# Stepwise replacements in an antibody Fv designed against an Afifella DUF1902 protein

Target, a DUF1902 domain-containing protein from an unclassified Afifella: MTESSTHSIEITADWDPEARVWVAVSEDVPGLVVEARSVDTLVAEIEALIPQLLRANGHHSDAPAGIEYHLTAHVRSTLSAAA

Starting Fv: VH: EVQLVQSGAEVKKPGASVKVSCKASGYLSRSYYWYWVRQAPGQGLEWIGEINLKNGKTNFNEKFKSRATLTVDTSTSTAYLELSSLRSEDTAVYYCARGRILRYWGQGTLVTVSS VL: DIQMTQSPSSLSASVGDRVTITCKASQNIGVAVAWFQQKPGKAPKGLIYSAIKLASGVPSRFSGSGSGTDFTLTISSLQPEDFATYYCQQFYSSPWTFGQGTKVEIK

Co-folded model of the target and the binder:
Amino acid sequence: MTESSTHSIEITADWDPEARVWVAVSEDVPGLVVEARSVDTLVAEIEALIPQLLRANGHHSDAPAGIEYHLTAHVRSTLSAAA
Amino acid sequence: EVQLVQSGAEVKKPGASVKVSCKASGYLSRSYYWYWVRQAPGQGLEWIGEINLKNGKTNFNEKFKSRATLTVDTSTSTAYLELSSLRSEDTAVYYCARGRILRYWGQGTLVTVSS
Amino acid sequence: DIQMTQSPSSLSASVGDRVTITCKASQNIGVAVAWFQQKPGKAPKGLIYSAIKLASGVPSRFSGSGSGTDFTLTISSLQPEDFATYYCQQFYSSPWTFGQGTKVEIK
Repeated sequence: MTESSTHSIEITADWDPEARVWVAVSEDVPGLVVEARSVDTLVAEIEALIPQLLRANGHHSDAPAGIEYHLTAHVRSTLSAAA
Repeated sequence: EVQLVQSGAEVKKPGASVKVSCKASGYLSRSYYWYWVRQAPGQGLEWIGEINLKNGKTNFNEKFKSRATLTVDTSTSTAYLELSSLRSEDTAVYYCARGRILRYWGQGTLVTVSS
Repeated sequence: DIQMTQSPSSLSASVGDRVTITCKASQNIGVAVAWFQQKPGKAPKGLIYSAIKLASGVPSRFSGSGSGTDFTLTISSLQPEDFATYYCQQFYSSPWTFGQGTKVEIK
């Protein structure tokens, strides 16, 4: 018996050092891709896109209150030498 | 700088298999998918499939699902496309690409299938 | 599958012209469309993602517009290096599909 719990929207962001942007993607929101130079802009764009993209794939905004997402931002880097 | 370097051109007979490699140099973003796209001579672009580096999950165009295998060797930063039961209509340039918006592309690998 | 229909299939233009290419999705895809440029013998190069966002390093003469089903790529003042084939692509749902391409040729 499958539990009827709401799944959270998981969004991950990684820093692309060549393009010098954060890149955010999600498997929970089809079509979500956001690039931004700052986390503030990233969050603003994510929040603008989620309702639009959910509406497009049949997730109506009839009950828009309480949409939760988790944004996790990762940086991987290597120090070449001590300063 | 990120570069994707693919293996060299291949000539195959119908019914054979081919395995194309794509080695990444430079940074590997955890958010990036590894994609495969092909282009037959004089034709448009056709998505083959993708593999998510984070969890290893694959997703395929149904046209290829029974014949295609995608793998990644993270220790060498190399992705592989294996396509079996080749036919003449599989003659194409095969590209690897990385990033959800396909920001980084390999140079392409020509696979020719002829009897 | 989501079909992406590009028009025109080809066009001729002069340097300095404003060029408009359209792409129609067979269903609502929000803004989940990208545009690519491809020159002969080369891999495609990303220009626009999410319908309107200019990819890093792409000249500002390229722009995109649209949402839902109708999308447009515009080159505001065509340069010699812009003669190429252009593709739209949806990244809304699998299988990811491309338009058939628009070849931009010198007049």

In the starting model, the heavy chain faced the target's acidic D14, D16, E18, E27 and E35, along with V25, V33 and H74. The light chain met target P30, G31, V33 and E35, and the helical residues E45, A56 and N57.

All structures and binding effects described here were computed, and none was measured. Residues are numbered sequentially along each chain, not by an antibody scheme. Each step modified the template, meaning the best design up to that point.

## Step 1

The replacements were heavy-chain R30→I + R100→K. R30, in CDR-H1, lay against target H74, near the like-charged R76. R100, in CDR-H3, rested on target V25 and V33.

With this pair, predicted binding stayed about where it was, and the template was kept. I30 touched target D16, while K100 held V25 but lost V33. Relief of charge repulsion may have offset the lost packing.

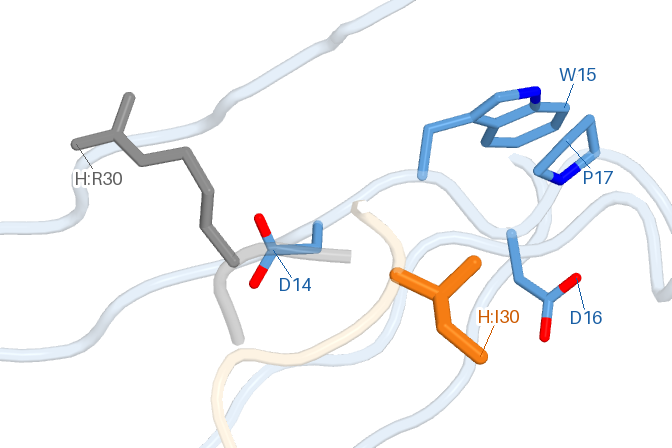
Heavy-chain R30→I near target D14, W15, D16 and P17, with the old binder laid onto the new pose (old side chain gray, new orange, target residues blue). In every panel, a dashed line is a polar contact in that particular model; the discussion ignores those that don't recur across predictions.

## Step 2

This step combined heavy-chain Y27→F + light-chain K53→Y + F91→L. Y27 touched target P17, K53 in CDR-L2 formed a salt bridge with target E45, and F91 in CDR-L3 covered target G31 and V33.

In terms of modelled binding, the set was neither a gain nor a loss, and it was not adopted. F27 added contact with target D16, Y53 lay along E45 and L49, and L91 made a backbone hydrogen bond with G31. The new contacts plausibly compensated for the salt bridge.

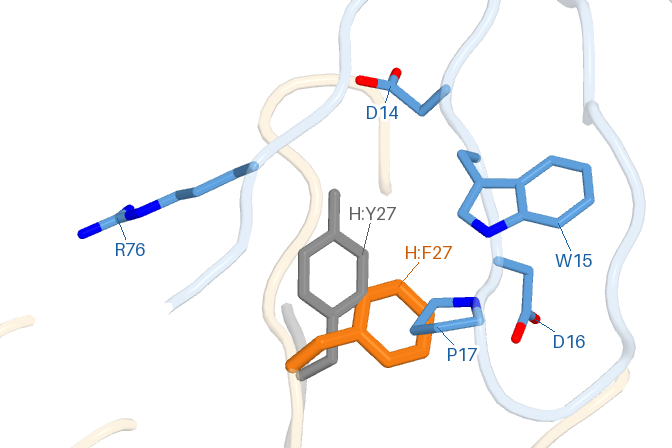
Heavy-chain Y27→F beside target D16, P17 and R76.

## Step 3

The replacements were heavy-chain Y32→W + light-chain Y92→M. Y32 had no steady target contact. Y92, in CDR-L3, touched target P30, A56 and N57 and hydrogen-bonded to the N57 backbone.

The variant outperformed the template in predicted binding and replaced it. W32 reached target T12 and H74, while M92 kept only the packing against P30 and N57. The larger indole may have filled unused space, although neither replacement was tested alone.

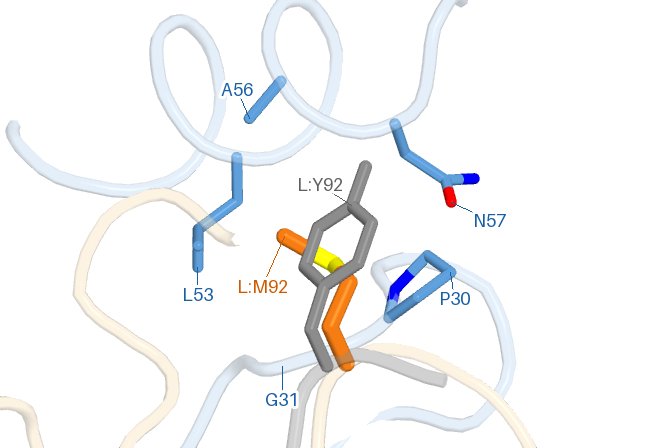
Light-chain Y92→M among target P30, A56 and N57.

## Step 4

Light-chain I29→M + Y49→K + M92→W came next. I29 grazed target L53 and A56, framework Y49 packed against and hydrogen-bonded to target E35, and M92 touched P30 and N57.

The computed binding verdict was unfavorable, and the template stood. M29 changed little, K49 formed a salt bridge with E35, and W92 extended to target L53 and A56. These added contacts did not explain the decline.

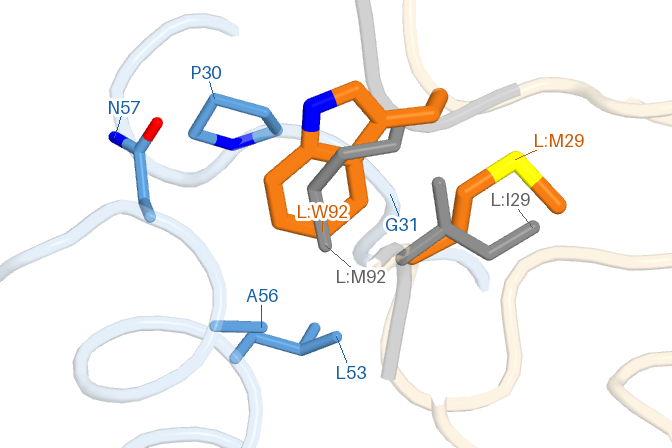
Light-chain M92→W + I29→M facing target P30, L53, A56 and N57.

## Step 5

The replacements were heavy-chain R103→P + light-chain F91→L. R103, in CDR-H3, formed salt bridges with target D16 and E35 and touched A19. F91 covered target G31 and V33.

Predicted binding became far worse, and the pair was discarded. The Fv could not be placed reliably on the target. Since L91 had been tolerated in step 2, proline was the likelier cause: it removes the positive charge and constrains the loop backbone.

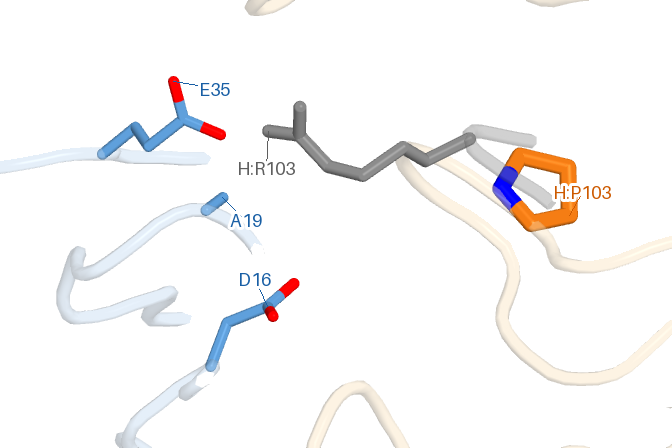
Heavy-chain R103→P with target D16, A19 and E35.

## Step 6

This step combined heavy-chain R100→K + Y104→T + light-chain S50→K. R100 rested on target V25 and V33, Y104 hydrogen-bonded to target D16 and touched D16 and E18, and S50 hydrogen-bonded to the target V33 backbone.

For modelled binding, this was a large setback from the template, which was retained. No dependable pose emerged. K100 had been tolerated in step 1, so suspicion fell on losing the ring at 104 or crowding the target backbone with a long lysine at 50.

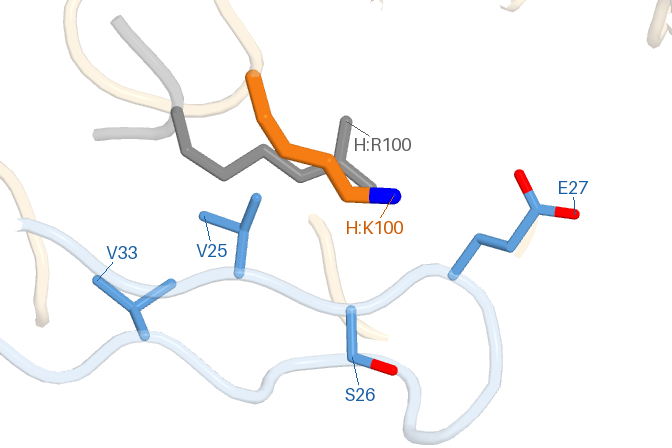
Heavy-chain R100→K near target V25, E27 and V33.

## Step 7

The replacements were heavy-chain R30→Y + S31→R + Y33→K, all in CDR-H1. R30 now lay against target R76, S31 had no steady partner, and Y33 hydrogen-bonded to target E27.

The variant's predicted binding surpassed the template's, and all three replacements were carried forward. Y30 stayed on R76, R31 formed a salt bridge with target D14 and touched H74, and K33 formed a salt bridge with E27. Heavy-chain S29 gained a hydrogen bond to D14, while heavy-chain N52 lost one to E27. Positive charge had moved away from a target arginine and toward carboxylates, which probably suited this surface.

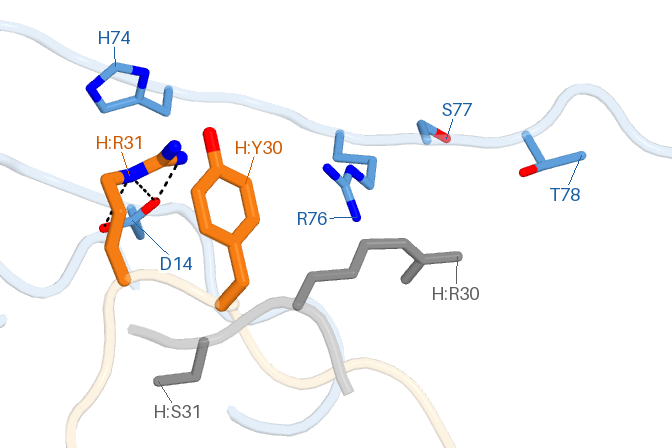
Heavy-chain R30→Y + S31→R beside target D14, H74 and R76.

## Step 8

Heavy-chain Y30→F + R31→F altered the same loop. Y30 touched target R76, and R31 paired with target D14 and lay against H74.

The computed effect on binding was unfavorable, so the template remained. F30 touched target R76 and S77, F31 moved to D16, and heavy-chain S29 lost D14. Phenylalanine cannot pair with a carboxylate, so the loop's release of D14 was a likely cost.

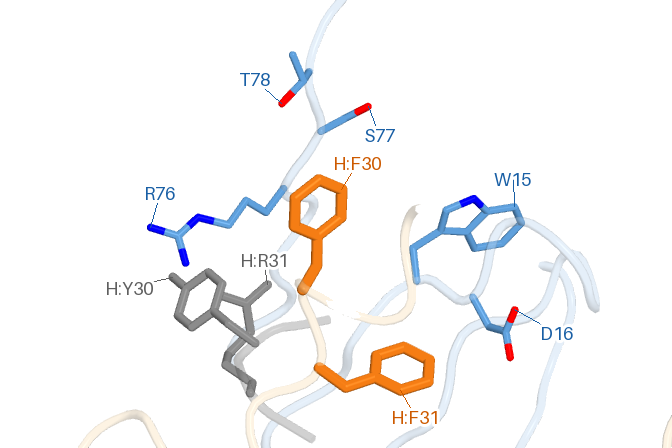
Heavy-chain R31→F + Y30→F near target W15, D16, R76 and S77, with the old binder laid onto the new pose.

## Step 9

The replacements were heavy-chain Y30→W + N52→D + Y104→G + light-chain K53→G. Y30 touched target R76, N52 in CDR-H2 had no steady contact, Y104 held target D16, and K53 paired with target E45.

With these changes, expected binding became much worse, and none was kept. W30 stayed on R76, but the other new residues made no steady contact. The pose shifted, bringing heavy-chain R98 to target D16 and E18 and pulling heavy-chain V2 off E18. The glycines had probably removed anchors on both chains.

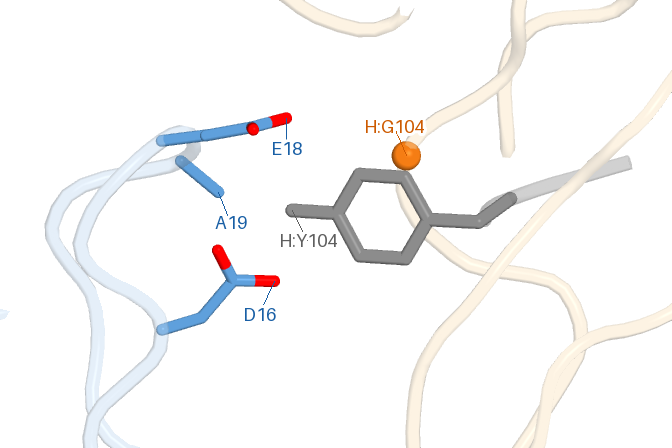
Heavy-chain Y104→G with target D16, E18 and A19.

## Step 10

This step paired heavy-chain Y104→N + light-chain V31→Q. Y104 packed against and hydrogen-bonded to target D16. V31, in CDR-L1, only brushed target L49, Q52 and L53.

In predicted binding, the pair was a step backward, and the template was unchanged. Q31 hydrogen-bonded to Q52 and packed against L49, but N104 made no steady contact and heavy-chain S29 lost target D14. The gains on the helix apparently could not make up for the missing ring.

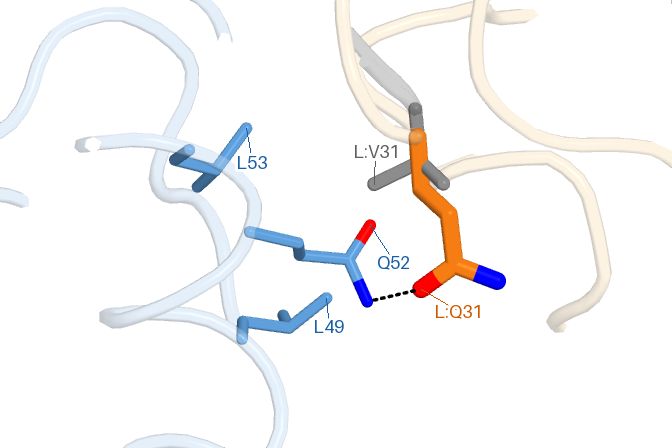
Light-chain V31→Q against target L49, Q52 and L53.

## Step 11

The replacements were heavy-chain Y30→K + R103→N. Y30 touched target R76, while R103 bridged target D16 and E35 and touched A19.

The variant underperformed the template in modelled binding and was dropped. K30 had no steady contact, and N103 scarcely reached D16. Short, neutral asparagine presumably could not span the carboxylates, in line with step 5, and lysine restored positive charge near R76.

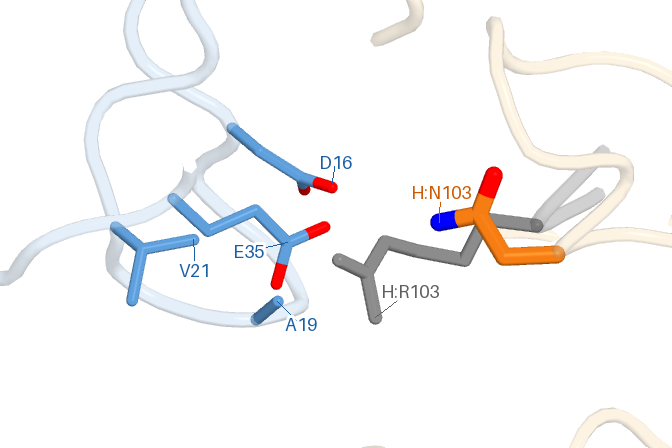
Heavy-chain R103→N near target D16, A19 and E35.

## Step 12

This step combined heavy-chain Y27→R + R31→Y + I101→S + light-chain Y49→R. Y27 touched target P17, R31 held D14 and H74, and I101 in CDR-H3 rested on V33. Y49 lay against target E35 and hydrogen-bonded to its backbone.

The predicted binding verdict was negative, and the template stood. R27 kept P17, Y31 turned to target D16, S101 hydrogen-bonded to E35, and R49 formed a salt bridge with E35. Losing the D14 pairing and the nonpolar cover on V33 may have outweighed these new polar contacts.

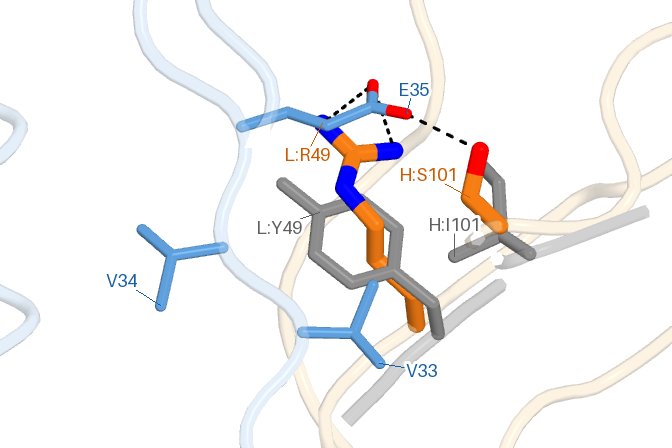
Light-chain Y49→R + heavy-chain I101→S around target V33, V34 and E35.

## Step 13

The replacements were heavy-chain R100→Y + Y104→F + light-chain Y49→I + F91→Y. R100 touched target V25 and V33 and now also paired with E27. Y104 held target D16, Y49 held E35, and F91 covered G31 and V33.

Computed binding stayed roughly level, so the template was retained. Y100 packed against target V23 and V33 and hydrogen-bonded to E35, F104 moved to E18, I49 stayed on E35, and Y91 kept the contacts of F91. The result suggested that bulk mattered more than the hydroxyl at heavy-chain 104 and light-chain 49.

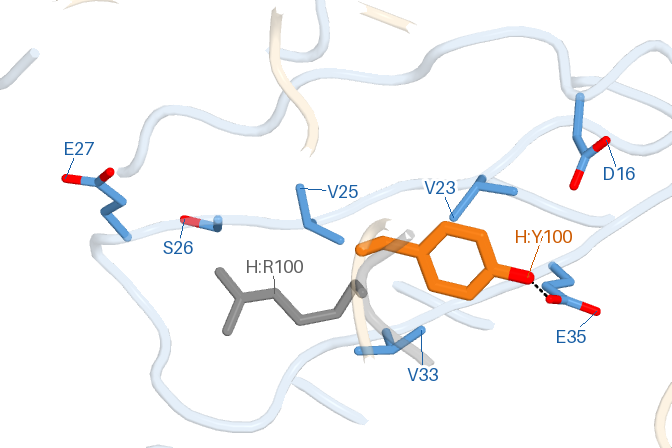
Heavy-chain R100→Y among target V23, V25, E27, V33 and E35.

## Step 14

This step combined heavy-chain Y30→E + I101→L + light-chain A55→L + F91→T. Y30 touched target R76, I101 rested on V33, A55 in CDR-L2 had no steady contact, and F91 covered G31 and V33.

In terms of predicted binding, the set was an improvement and became the template. L101 spread across target V23, V33 and E35. E30 had no steady contact, L55 grazed E35, and T91 grazed G31. Heavy-chain R100 gained a hydrogen bond to the G31 backbone, and light-chain Y49 reached target V34. A closer fit around V33 was a plausible cause, but no replacement was isolated.

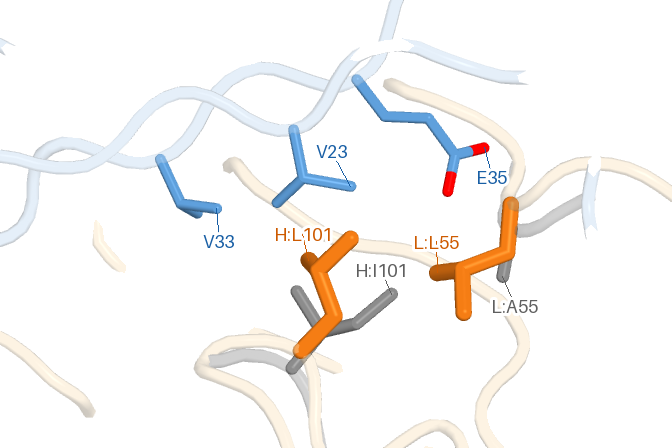
Heavy-chain I101→L + light-chain A55→L beside target V23, V33 and E35.

## Step 15

The replacements were heavy-chain R31→Y + light-chain Y49→N. R31 paired with target D14 and touched H74. Y49 lay along target V33, V34 and E35 and hydrogen-bonded to the E35 backbone.

The variant's modelled binding fell short of the template's, and it was set aside. Y31 still touched D14 and hydrogen-bonded to H74, but the salt bridge was gone. N49 made only a hydrogen bond to the V33 backbone. The lost charge pair and the reduced packing could each have contributed.

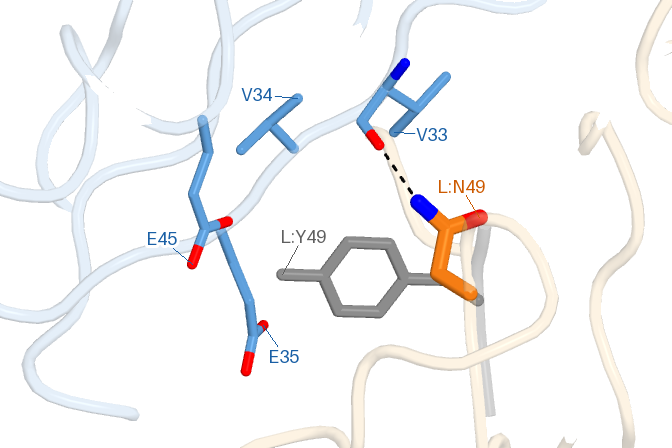
Light-chain Y49→N near target V33, V34 and E35.

## Step 16

This step combined heavy-chain Y27→Q + R100→K + L101→Y + light-chain S56→G. Y27 touched target P17 and R76, R100 held V25, V33 and the G31 backbone, and L101 covered V23, V33 and E35. S56 made hydrogen bonds involving backbone atoms with target A19 and E35.

The predicted binding verdict was strongly unfavorable, and the template was kept. Q27 hydrogen-bonded to the R76 backbone, K100 swung toward target T12 and D14, Y101 added a hydrogen bond to E35, and G56 lost contact. Heavy-chain R103 lost its salt bridge with target D16, suggesting that the rearranged CDR-H3 had given up an important anchor.

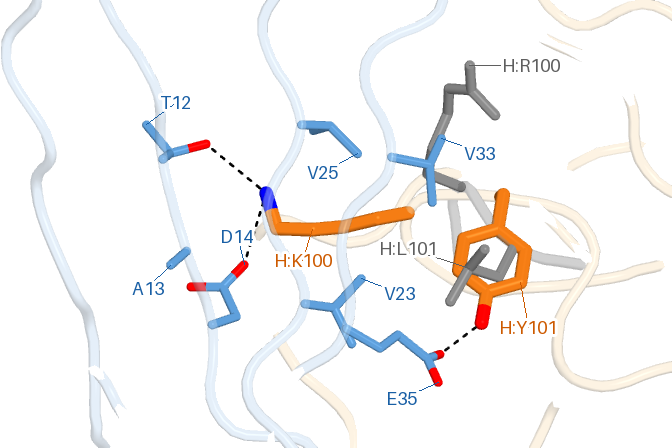
Heavy-chain R100→K + L101→Y near target T12, D14, V23, V33 and E35.

## The final design and what the target favors

The best design was that of step 14. It carried heavy-chain R30→E + S31→R + Y32→W + Y33→K + I101→L and light-chain A55→L + F91→T + Y92→M. Its predicted binding was far better than that of the starting Fv, and its interface was modelled with moderate confidence.

Final Fv: VH: EVQLVQSGAEVKKPGASVKVSCKASGYLSERWKWYWVRQAPGQGLEWIGEINLKNGKTNFNEKFKSRATLTVDTSTSTAYLELSSLRSEDTAVYYCARGRLLRYWGQGTLVTVSS VL: DIQMTQSPSSLSASVGDRVTITCKASQNIGVAVAWFQQKPGKAPKGLIYSAIKLLSGVPSRFSGSGSGTDFTLTISSLQPEDFATYYCQQTMSSPWTFGQGTKVEIK

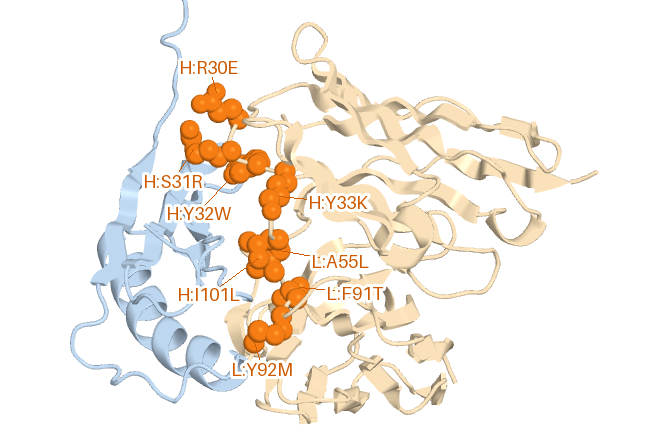
The whole final complex, with the target in pale blue, the binder in pale orange and the side chains that differ from the start as orange spheres.

Because replacements were always made in groups, preferences at single positions are inferences. The predictions favored long, positively charged heavy-chain side chains facing the target's carboxylates: R31 at D14, K33 at E27, and R103 between D16 and E35. They also favored an aromatic ring at heavy-chain 104, beside target D16 and E18, and large uncharged side chains over the target's V23 and V33 to E35 surface, supplied by heavy-chain L101 and light-chain Y49. Heavy-chain W32 and light-chain M92 were favored as a pair, while heavy-chain 30 and light-chain 91 accepted varied chemistry.

The predictions argued against removing the charge at heavy-chain 31 or 103, shrinking heavy-chain 104, and substituting glycine or proline for contacting residues. Positive charge was not favored everywhere: variants with lysine or arginine at light-chain 49 gained a salt bridge with target E35, yet were predicted to bind less well.